# Fitting an antibody to the DivIB POTRA domain

A tryptophan on a helical stretch is the most distinctive residue of this site on the POTRA domain of DivIB, a cell division protein from Limosilactobacillus reuteri. The binder is an antibody Fv.

Target sequence: SKITTLHVTGNHDLTKEQVEKNANIYPGRFIWGVYLARHQLTKQAIRKNPQIKDLRIKVTGPQSLQISVKEN

Starting design: VH: EVQLVESGGGLVKPGGSLRLSCAASGFTFSEDAMHWVRQTPEKRLEWVATIFDDGDIKYFPDSVKGRFTISRDNAKNSLYLQMNSLRAEDTAVYYCARVHYDEESGEYIIFDVWGQGTTVTVSS VL: DIVMTQTPLSLSVTPGQPASISCKSSQRLEDGGGGSYLNWYLQKPGQSPQLLIYYASNRASGVPDRFSGSGSGTDFTLKISRVEAEDVGVYYCMQSLDLPLTFGGGTKVEIK

Predicted starting complex, target first:
């Protein structure tokens, strides 16, 4: 199943779009693959953008996903 | 040692029901997604169910959707497959298998451990 | 559904000789992560499947280095550099990019 609902929370200085780009997570990406790679995607996002302190990925439904970010 | 042990297979008539169990040991069961994979008499392998580590998110192929239910009890290190409205084409050896994140390689290892399998025969 | 096609269906190999198995997918097995979601399993006679190769080219723990995986996109190969008697069984490829997870039809390897 592909992601159709994507929620980003915890961003204050970062936009939703910046979080999605840095995590390489977007509507239309296979949700199974995002779940399998969630630890790698977190590490990649932190490397790409030092303003990201932590990022957590949670599957919230068959086609829905939540990204919770903590900023530096 | 990581182990998965399936049980609950048997002979059942079409339209019947059967519940399979998978007992896990040797790893932190609650952290891994778990799966059921079956092998037909023709030796083809077919994925039939996935349950995520939190137990709320489940996936099934169209061939079994609406007839099979997957569940887990993380406190008992146990995985279950409830099979209803069984058909002849459901005849297979059923395996449980895990998907595990390997911190050393940084990769998810897909079905790195399989159980021994339990046989389900659906016949009149 | 992603269709996985294995060739050959069976392979009879003289001990000590190389063997090669092809797996082709109906679509590319990469997404934004850069690698290939292709896995290889061996089922020895009377046993459950066991993982040989994950992510196209990584050997699973305990798998001898005579096994190697290669390929990308839609074309993947498993090679056994020198086939031994213990390598007999059915080899399956499997894509883990998307659900439903799908397996190739299997390649039976025998010693002649």
């Amino acid at each position: 199943s592909k992601i159709t609902t994507l929620h980003v929370t915890g961003n204050h200085d970062l936009t939703k779009e910046q979080v999605e780009k840095n995590a390489n997570i977007y509507p239309g990406r296979f949700i199974w693959g995002v779940y399998l790679a969630r630890h790698q995607l977190t590490k990649q996002a932190i490397r790409k953008n030092p303003q990201i302190k932590d990022l957590r990925i949670k599957v919230t439904g068959p086609q829905s996903l939540q990204i919770s970010v903590k900023e530096n | 040692e990581v182990q998965l042990v399936e049980s609950g297979g048997g002979l059942v008539k079409p339209g019947g029901s059967l519940r399979l169990s998978c007992a896990a040991s040797g790893f932190t069961f609650s952290e891994d997604a778990m799966h059921w994979v079956r092998q037909t008499p023709e030796k083809r392998l077919e994925w039939v169910a996935t349950i995520f580590d939190d137990g709320d998110i489940k996936y099934f192929p169209d061939s079994v959707k609406g007839r099979f239910t997957i569940s887990r009890d993380n406190a008992k290190n146990s995985l279950y497959l409830q099979m209803n409205s069984l058909r002849a084409e459901d005849t297979a050896v059923y395996y449980c298998a895990r998907v595990h994140y390997d911190e050393e390689s940084g990769e998810y290892i897909i079905f790195d451990v399989w159980g021994q399998g339990t046989t389900v025969t659906v016949s009149s | 559904d992603i269709v996985m096609t294995q060739t050959p269906l069976s392979l009879s190999v003289t001990p000590g000789q190389p063997a090669s198995i092809s797996c082709k997918s109906s679509q590319r097995l990469e997404d934004g992560g850069g690698g290939s979601y292709l896995n290889w399993y061996l089922q020895k006679p009377g046993q459950s499947p066991q993982l040989l190769i994950y992510y196209a080219s990584n050997r699973a723990s305990g798998v001898p280095d005579r096994f190697s995986g290669s390929g990308s996109g839609t074309d993947f190969t498993l090679k056994i550099s020198r086939v031994e008697a213990e390598d007999v069984g059915v080899y399956y490829c499997m894509q883990s990019l998307d659900l439903p997870l799908t397996f190739g039809g299997g390649t039976k390897v025998e010693i002649k």

Binder residues are marked HC (heavy chain) or LC (light chain) and numbered sequentially along each chain; unmarked residues belong to the target. All structures and outcomes here are computed predictions, untested by experiment.

## Around Trp32 and Gln40

The first trial makes LC Leu99→Met in CDR-L3, and the variant is predicted to engage the target about as strongly as the starting design. Both side chains lie against target Trp32, suggesting that either hydrophobic shape can serve. The starting sequence remains the working design.

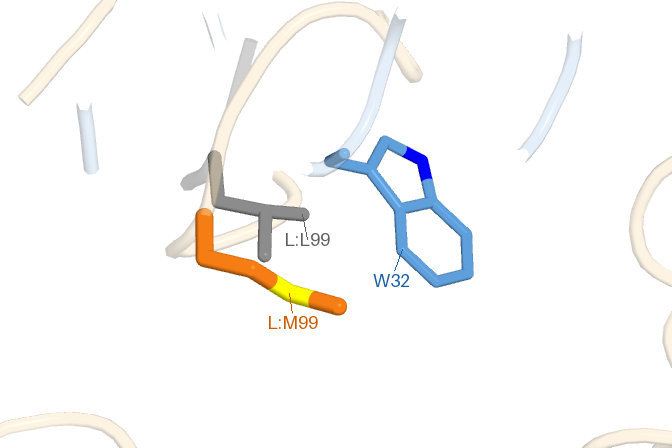
LC Leu99→Met beside target Trp32, with the old side chain gray, the new one orange and target residues blue. Each close-up shows one of several predicted models, with close polar atoms joined by dashes; the text goes by what most predictions agree on, which may be fewer bonds.

Next comes HC Glu107→Arg + LC Gly35→Asn + LC Pro100→Ser, and the prediction is that it strengthens binding. HC Glu107 hydrogen-bonds to target Gln40, whereas arginine only grazes it. LC Asn35 supplies an amide that bonds to Gln40, where glycine had no steady contact. LC position 100 has no stable partner before or after. The handover at Gln40 may help, but no single mutation can be credited. All three enter the working design.

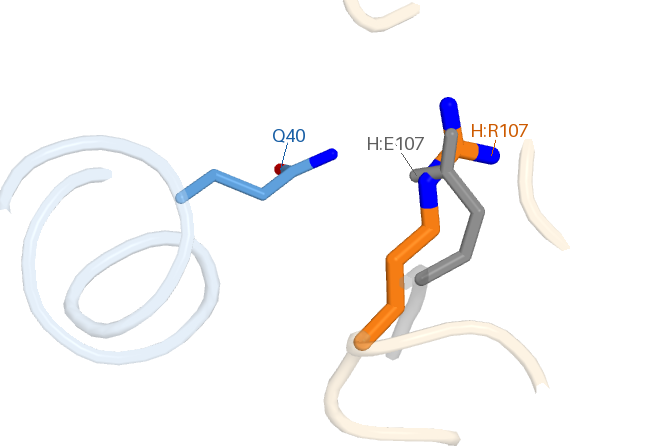
HC Glu107→Arg beside target Gln40.

With HC His35→Ala + LC Leu97→Tyr, binding is expected to fall sharply relative to the working design. The histidine rests against target Trp32 and the leucine against Phe30. The variant cannot be placed reliably on the target, so its contacts are unknown. Alanine might leave a hollow, or tyrosine might crowd its neighbors. Neither is kept.

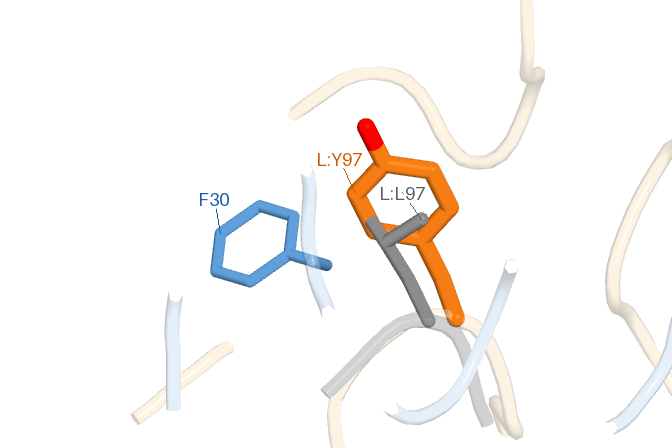
LC Leu97→Tyr with target Phe30.

## CDR-L1 and CDR-H3 along the helix and adjoining loop

HC Tyr101→Leu + LC Gly33→Ser + LC Tyr37→Asn is predicted to be detrimental to binding. HC Tyr101 leans on target His39, which leucine scarcely reaches. LC Tyr37 covers target Gly33 and Leu36 and hydrogen-bonds to the Gly33 backbone, and the shorter asparagine does none of this. LC position 33 stays marginal, while LC Asp31 loses its salt bridge to Arg29. Removing the aromatic rings plausibly explains the decline, and the set is discarded.

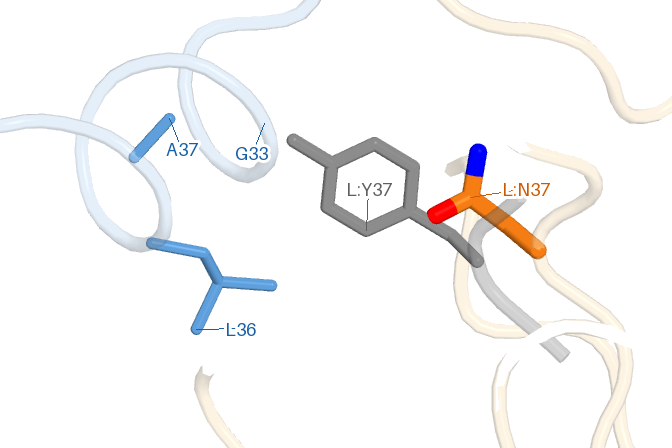
LC Tyr37→Asn with target Gly33, Leu36 and Ala37.

Incorporating LC Gly32→Asp will probably reduce affinity, according to the model. Aspartate contacts and hydrogen-bonds to target Tyr26, but glycine's backbone bond to Asn24 disappears, as does the backbone bond from LC Ser96 to Trp32. The new contact may not repay the disturbance, so glycine stays.

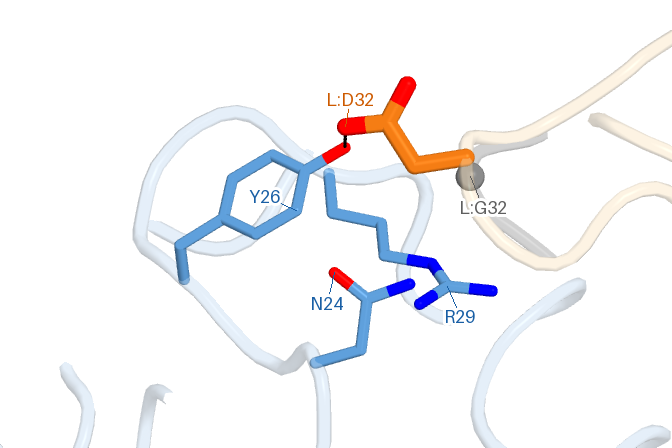
LC Gly32→Asp with target Asn24, Tyr26 and Arg29.

Carrying HC Arg107→Glu + LC Asn35→Gly, the binder is impaired in predicted binding relative to the working design. This trial restores two starting residues while retaining LC Ser100. Glutamate regains its hydrogen bond to target Gln40, and LC position 35 loses its own. The earlier gain therefore seems to depend on a side chain at LC position 35, on replacing the glutamate, or on both. The reversal is dropped.

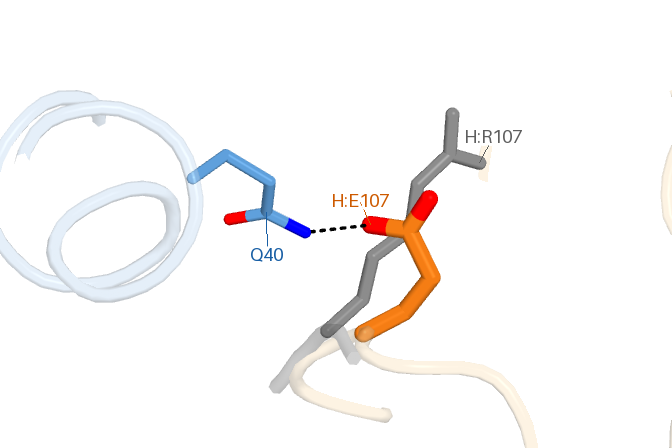
HC Arg107→Glu beside target Gln40.

## The hydrophobic patch and its edges

The HC Val99→Leu + HC Arg107→Gln + HC Ile110→Met variant is modelled to engage the target about as strongly as the working design. Leucine extends valine's contact with Trp32 to Tyr35 and Leu36, while methionine meets Trp32 in place of isoleucine's partner, Leu36. Glutamine, like arginine, only brushes Gln40, hinting that positive charge is dispensable there. Packing appears to be redistributed without net benefit, and nothing is carried forward.

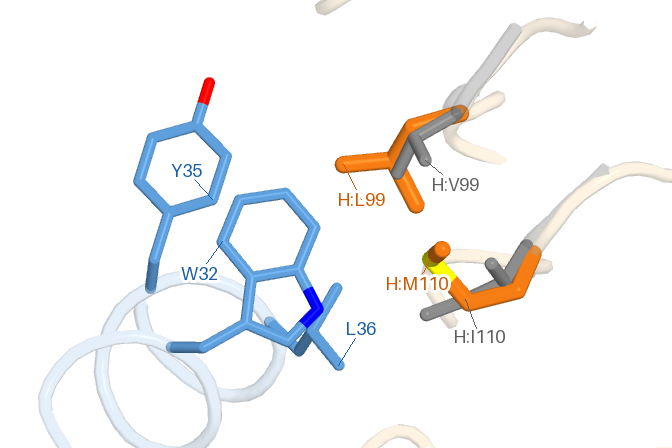
HC Val99→Leu and HC Ile110→Met with target Trp32, Tyr35 and Leu36.

For LC Tyr55→Trp + LC Asp98→Phe, the expectation is that binding is essentially unchanged. Tryptophan reaches target Leu36 and Ala37, where tyrosine only skimmed Leu36. Phenylalanine keeps aspartate's contact with Phe30 but gives up its hydrogen bond to the Ser1 backbone. Other contacts also come and go, so gains and losses may cancel. The working design stands.

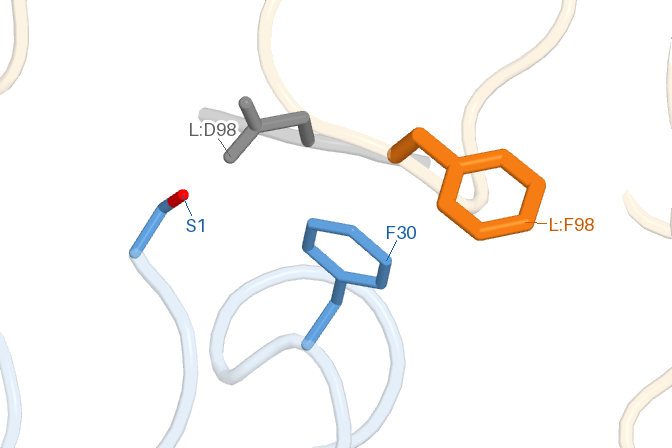
LC Asp98→Phe with target Ser1 and Phe30.

With HC Ser30→Glu, binding is expected to stay level with the working design. Neither residue makes lasting contact with the target from this CDR-H1 position, so the added charge apparently has little to act on. Serine is retained.

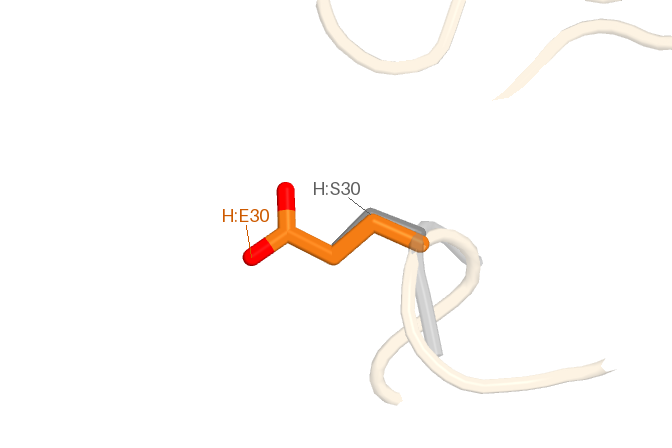
HC Ser30→Glu, with no target residue near enough to be drawn.

For predicted binding, LC Asn35→Tyr is neutral. The hydrogen bond to target Gln40 gives way to a ring lying against the same residue, and the HC Ser105 backbone picks up a bond to it. Asparagine's particular bond thus seems replaceable when Gln40 is engaged in other ways. The working design keeps asparagine.

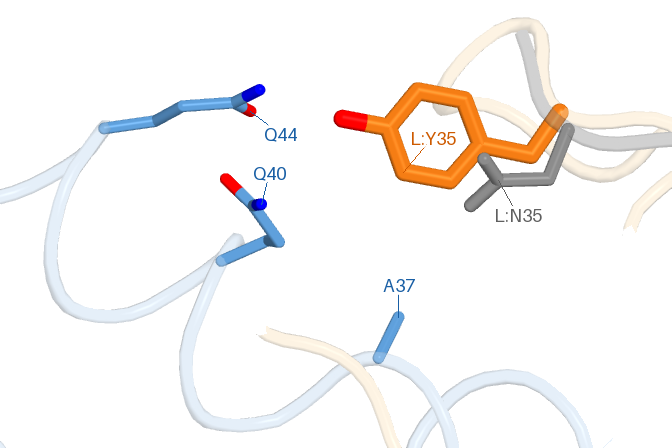
LC Asn35→Tyr with target Ala37, Gln40 and Gln44.

## Beside Tyr35 and Leu36

Incorporating HC Ala33→Thr + HC Asp56→Phe is predicted to boost affinity greatly. Alanine in CDR-H1 hardly reaches target Trp32 and Tyr35, whereas the branched threonine sits against both rings. HC Tyr108 also gains contact with Tyr35. HC position 56, in CDR-H2, has no steady target partner as either residue. Better filling beside the rings is the visible explanation, but removing the aspartate's charge or adding phenylalanine could act indirectly. Both mutations join the working design.

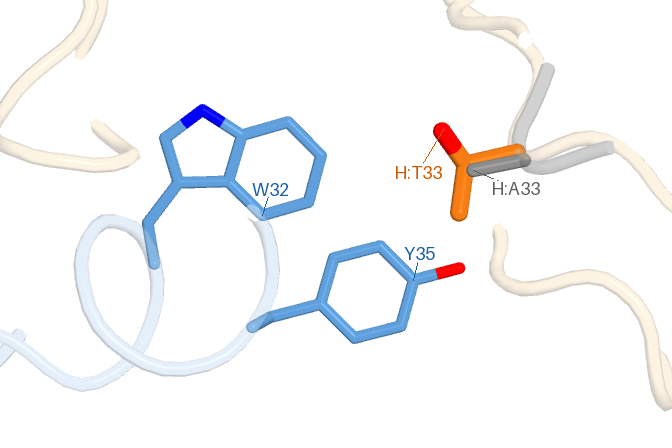
HC Ala33→Thr with target Trp32 and Tyr35.

Carrying HC Ile110→Gly, the binder is improved in computed binding over that new working design. Isoleucine's contact with target Leu36 vanishes, but nearby HC Tyr108 forms a backbone-to-backbone hydrogen bond with Leu36, and HC Arg107 settles against Gln40. Glycine's small size and flexibility may let CDR-H3 fit the helix more closely, so a side chain that touches the target is not necessarily helping. The mutation is kept.

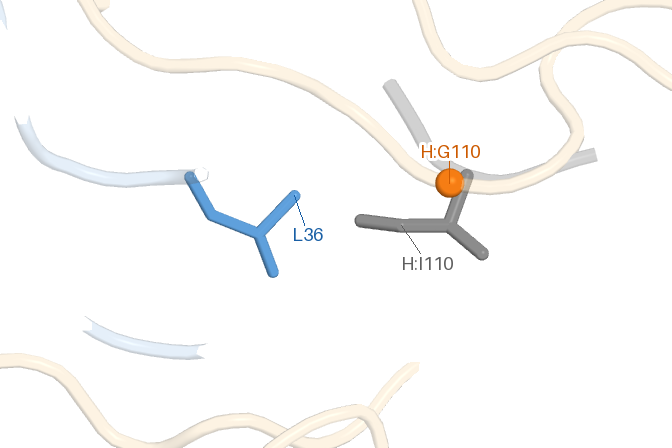
HC Ile110→Gly beside target Leu36.

The HC Gly106→Thr + LC Tyr37→Ile variant is predicted to engage the target far less strongly than the working design. HC position 106 remains at the fringe near Gln40. Isoleucine lacks the tyrosine's hydrogen bond to the target Gly33 backbone and makes only glancing contact with Gly33 and Leu36. The backbone bond between HC Tyr108 and Leu36 also goes. Both trials that replace LC Tyr37 fare worse, which suggests that it matters, though neither isolates it. The pair is rejected.

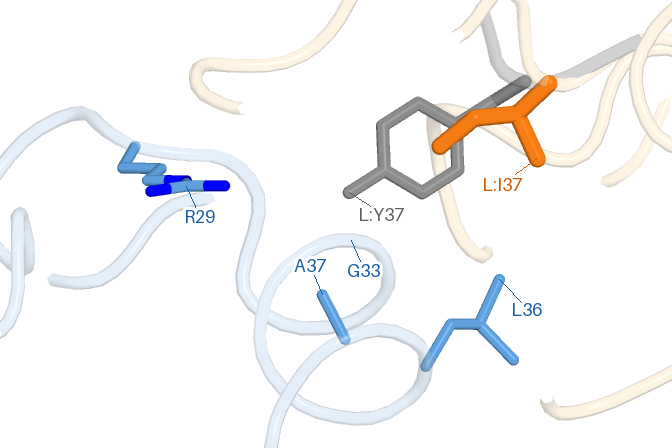
LC Tyr37→Ile with target Arg29, Gly33, Leu36 and Ala37.

For HC Tyr108→Asp + LC Leu97→Ala + LC Leu99→Gln, the prediction is much weaker binding. HC Tyr108 spans target Leu36, Arg38 and His39 through packing and hydrogen bonds, while the LC leucines cover Phe30 and Trp32. No dependable bound arrangement emerges for the variant, so the cause is uncertain, but smaller or more polar residues would plausibly strip away hydrophobic cover. These mutations are not adopted.

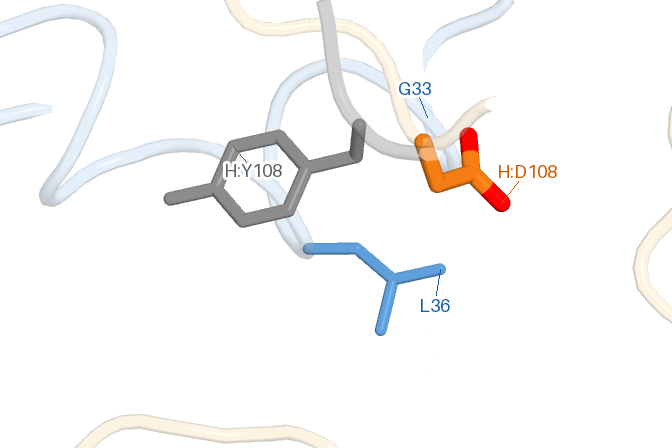
HC Tyr108→Asp with target Gly33 and Leu36, the old binder superimposed on the new pose.

## The interface as a whole

The best design overall carries HC Ala33→Thr + HC Asp56→Phe + HC Glu107→Arg + HC Ile110→Gly + LC Gly35→Asn + LC Pro100→Ser. It is predicted to bind far better than the starting design, and its interface is modelled with confidence.

Final design: VH: EVQLVESGGGLVKPGGSLRLSCAASGFTFSEDTMHWVRQTPEKRLEWVATIFDDGFIKYFPDSVKGRFTISRDNAKNSLYLQMNSLRAEDTAVYYCARVHYDEESGRYIGFDVWGQGTTVTVSS VL: DIVMTQTPLSLSVTPGQPASISCKSSQRLEDGGGNSYLNWYLQKPGQSPQLLIYYASNRASGVPDRFSGSGSGTDFTLKISRVEAEDVGVYYCMQSLDLSLTFGGGTKVEIK

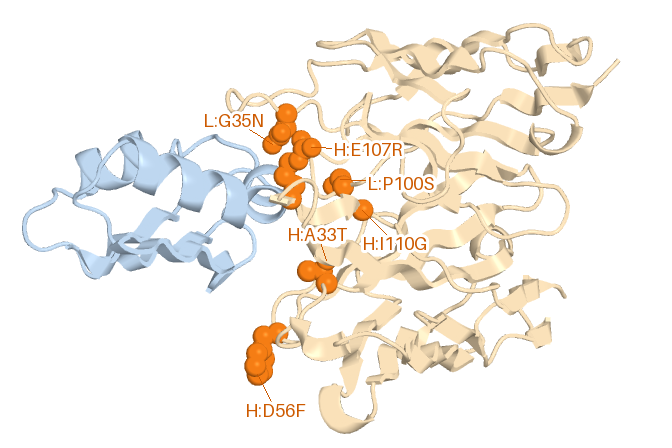
The final complex, with the target pale blue, the binder pale orange and side chains that differ from the start as orange spheres.

The predictions favor a snug enclosure for target Trp32, built from HC Thr33, HC His35, HC Phe52, HC Val99 and LC Leu99. A small branched side chain appears to suit HC position 33, and leucine or methionine suits LC position 99. Alongside, LC Leu97 covers Phe30, while HC Ile57 and HC Tyr59 lie along the target from Val59 to Pro62.

Along the helix, they favor tyrosines at HC positions 101 and 108 and LC position 37, with glycine at HC position 110, where it may allow a closer backbone approach. Near target Gln40, asparagine or tyrosine serves at LC position 35, and arginine or apparently glutamine at HC position 107. At the adjoining loop, LC Asp31 pairs with Arg29, and LC Gly32 is probably best left alone.

The same predictions argue against combinations that shrink the interface tyrosines or disrupt the residues covering Trp32 and Phe30. They show no clear reward for extra aromatic bulk at the edges, so each new contact should be weighed against what it displaces.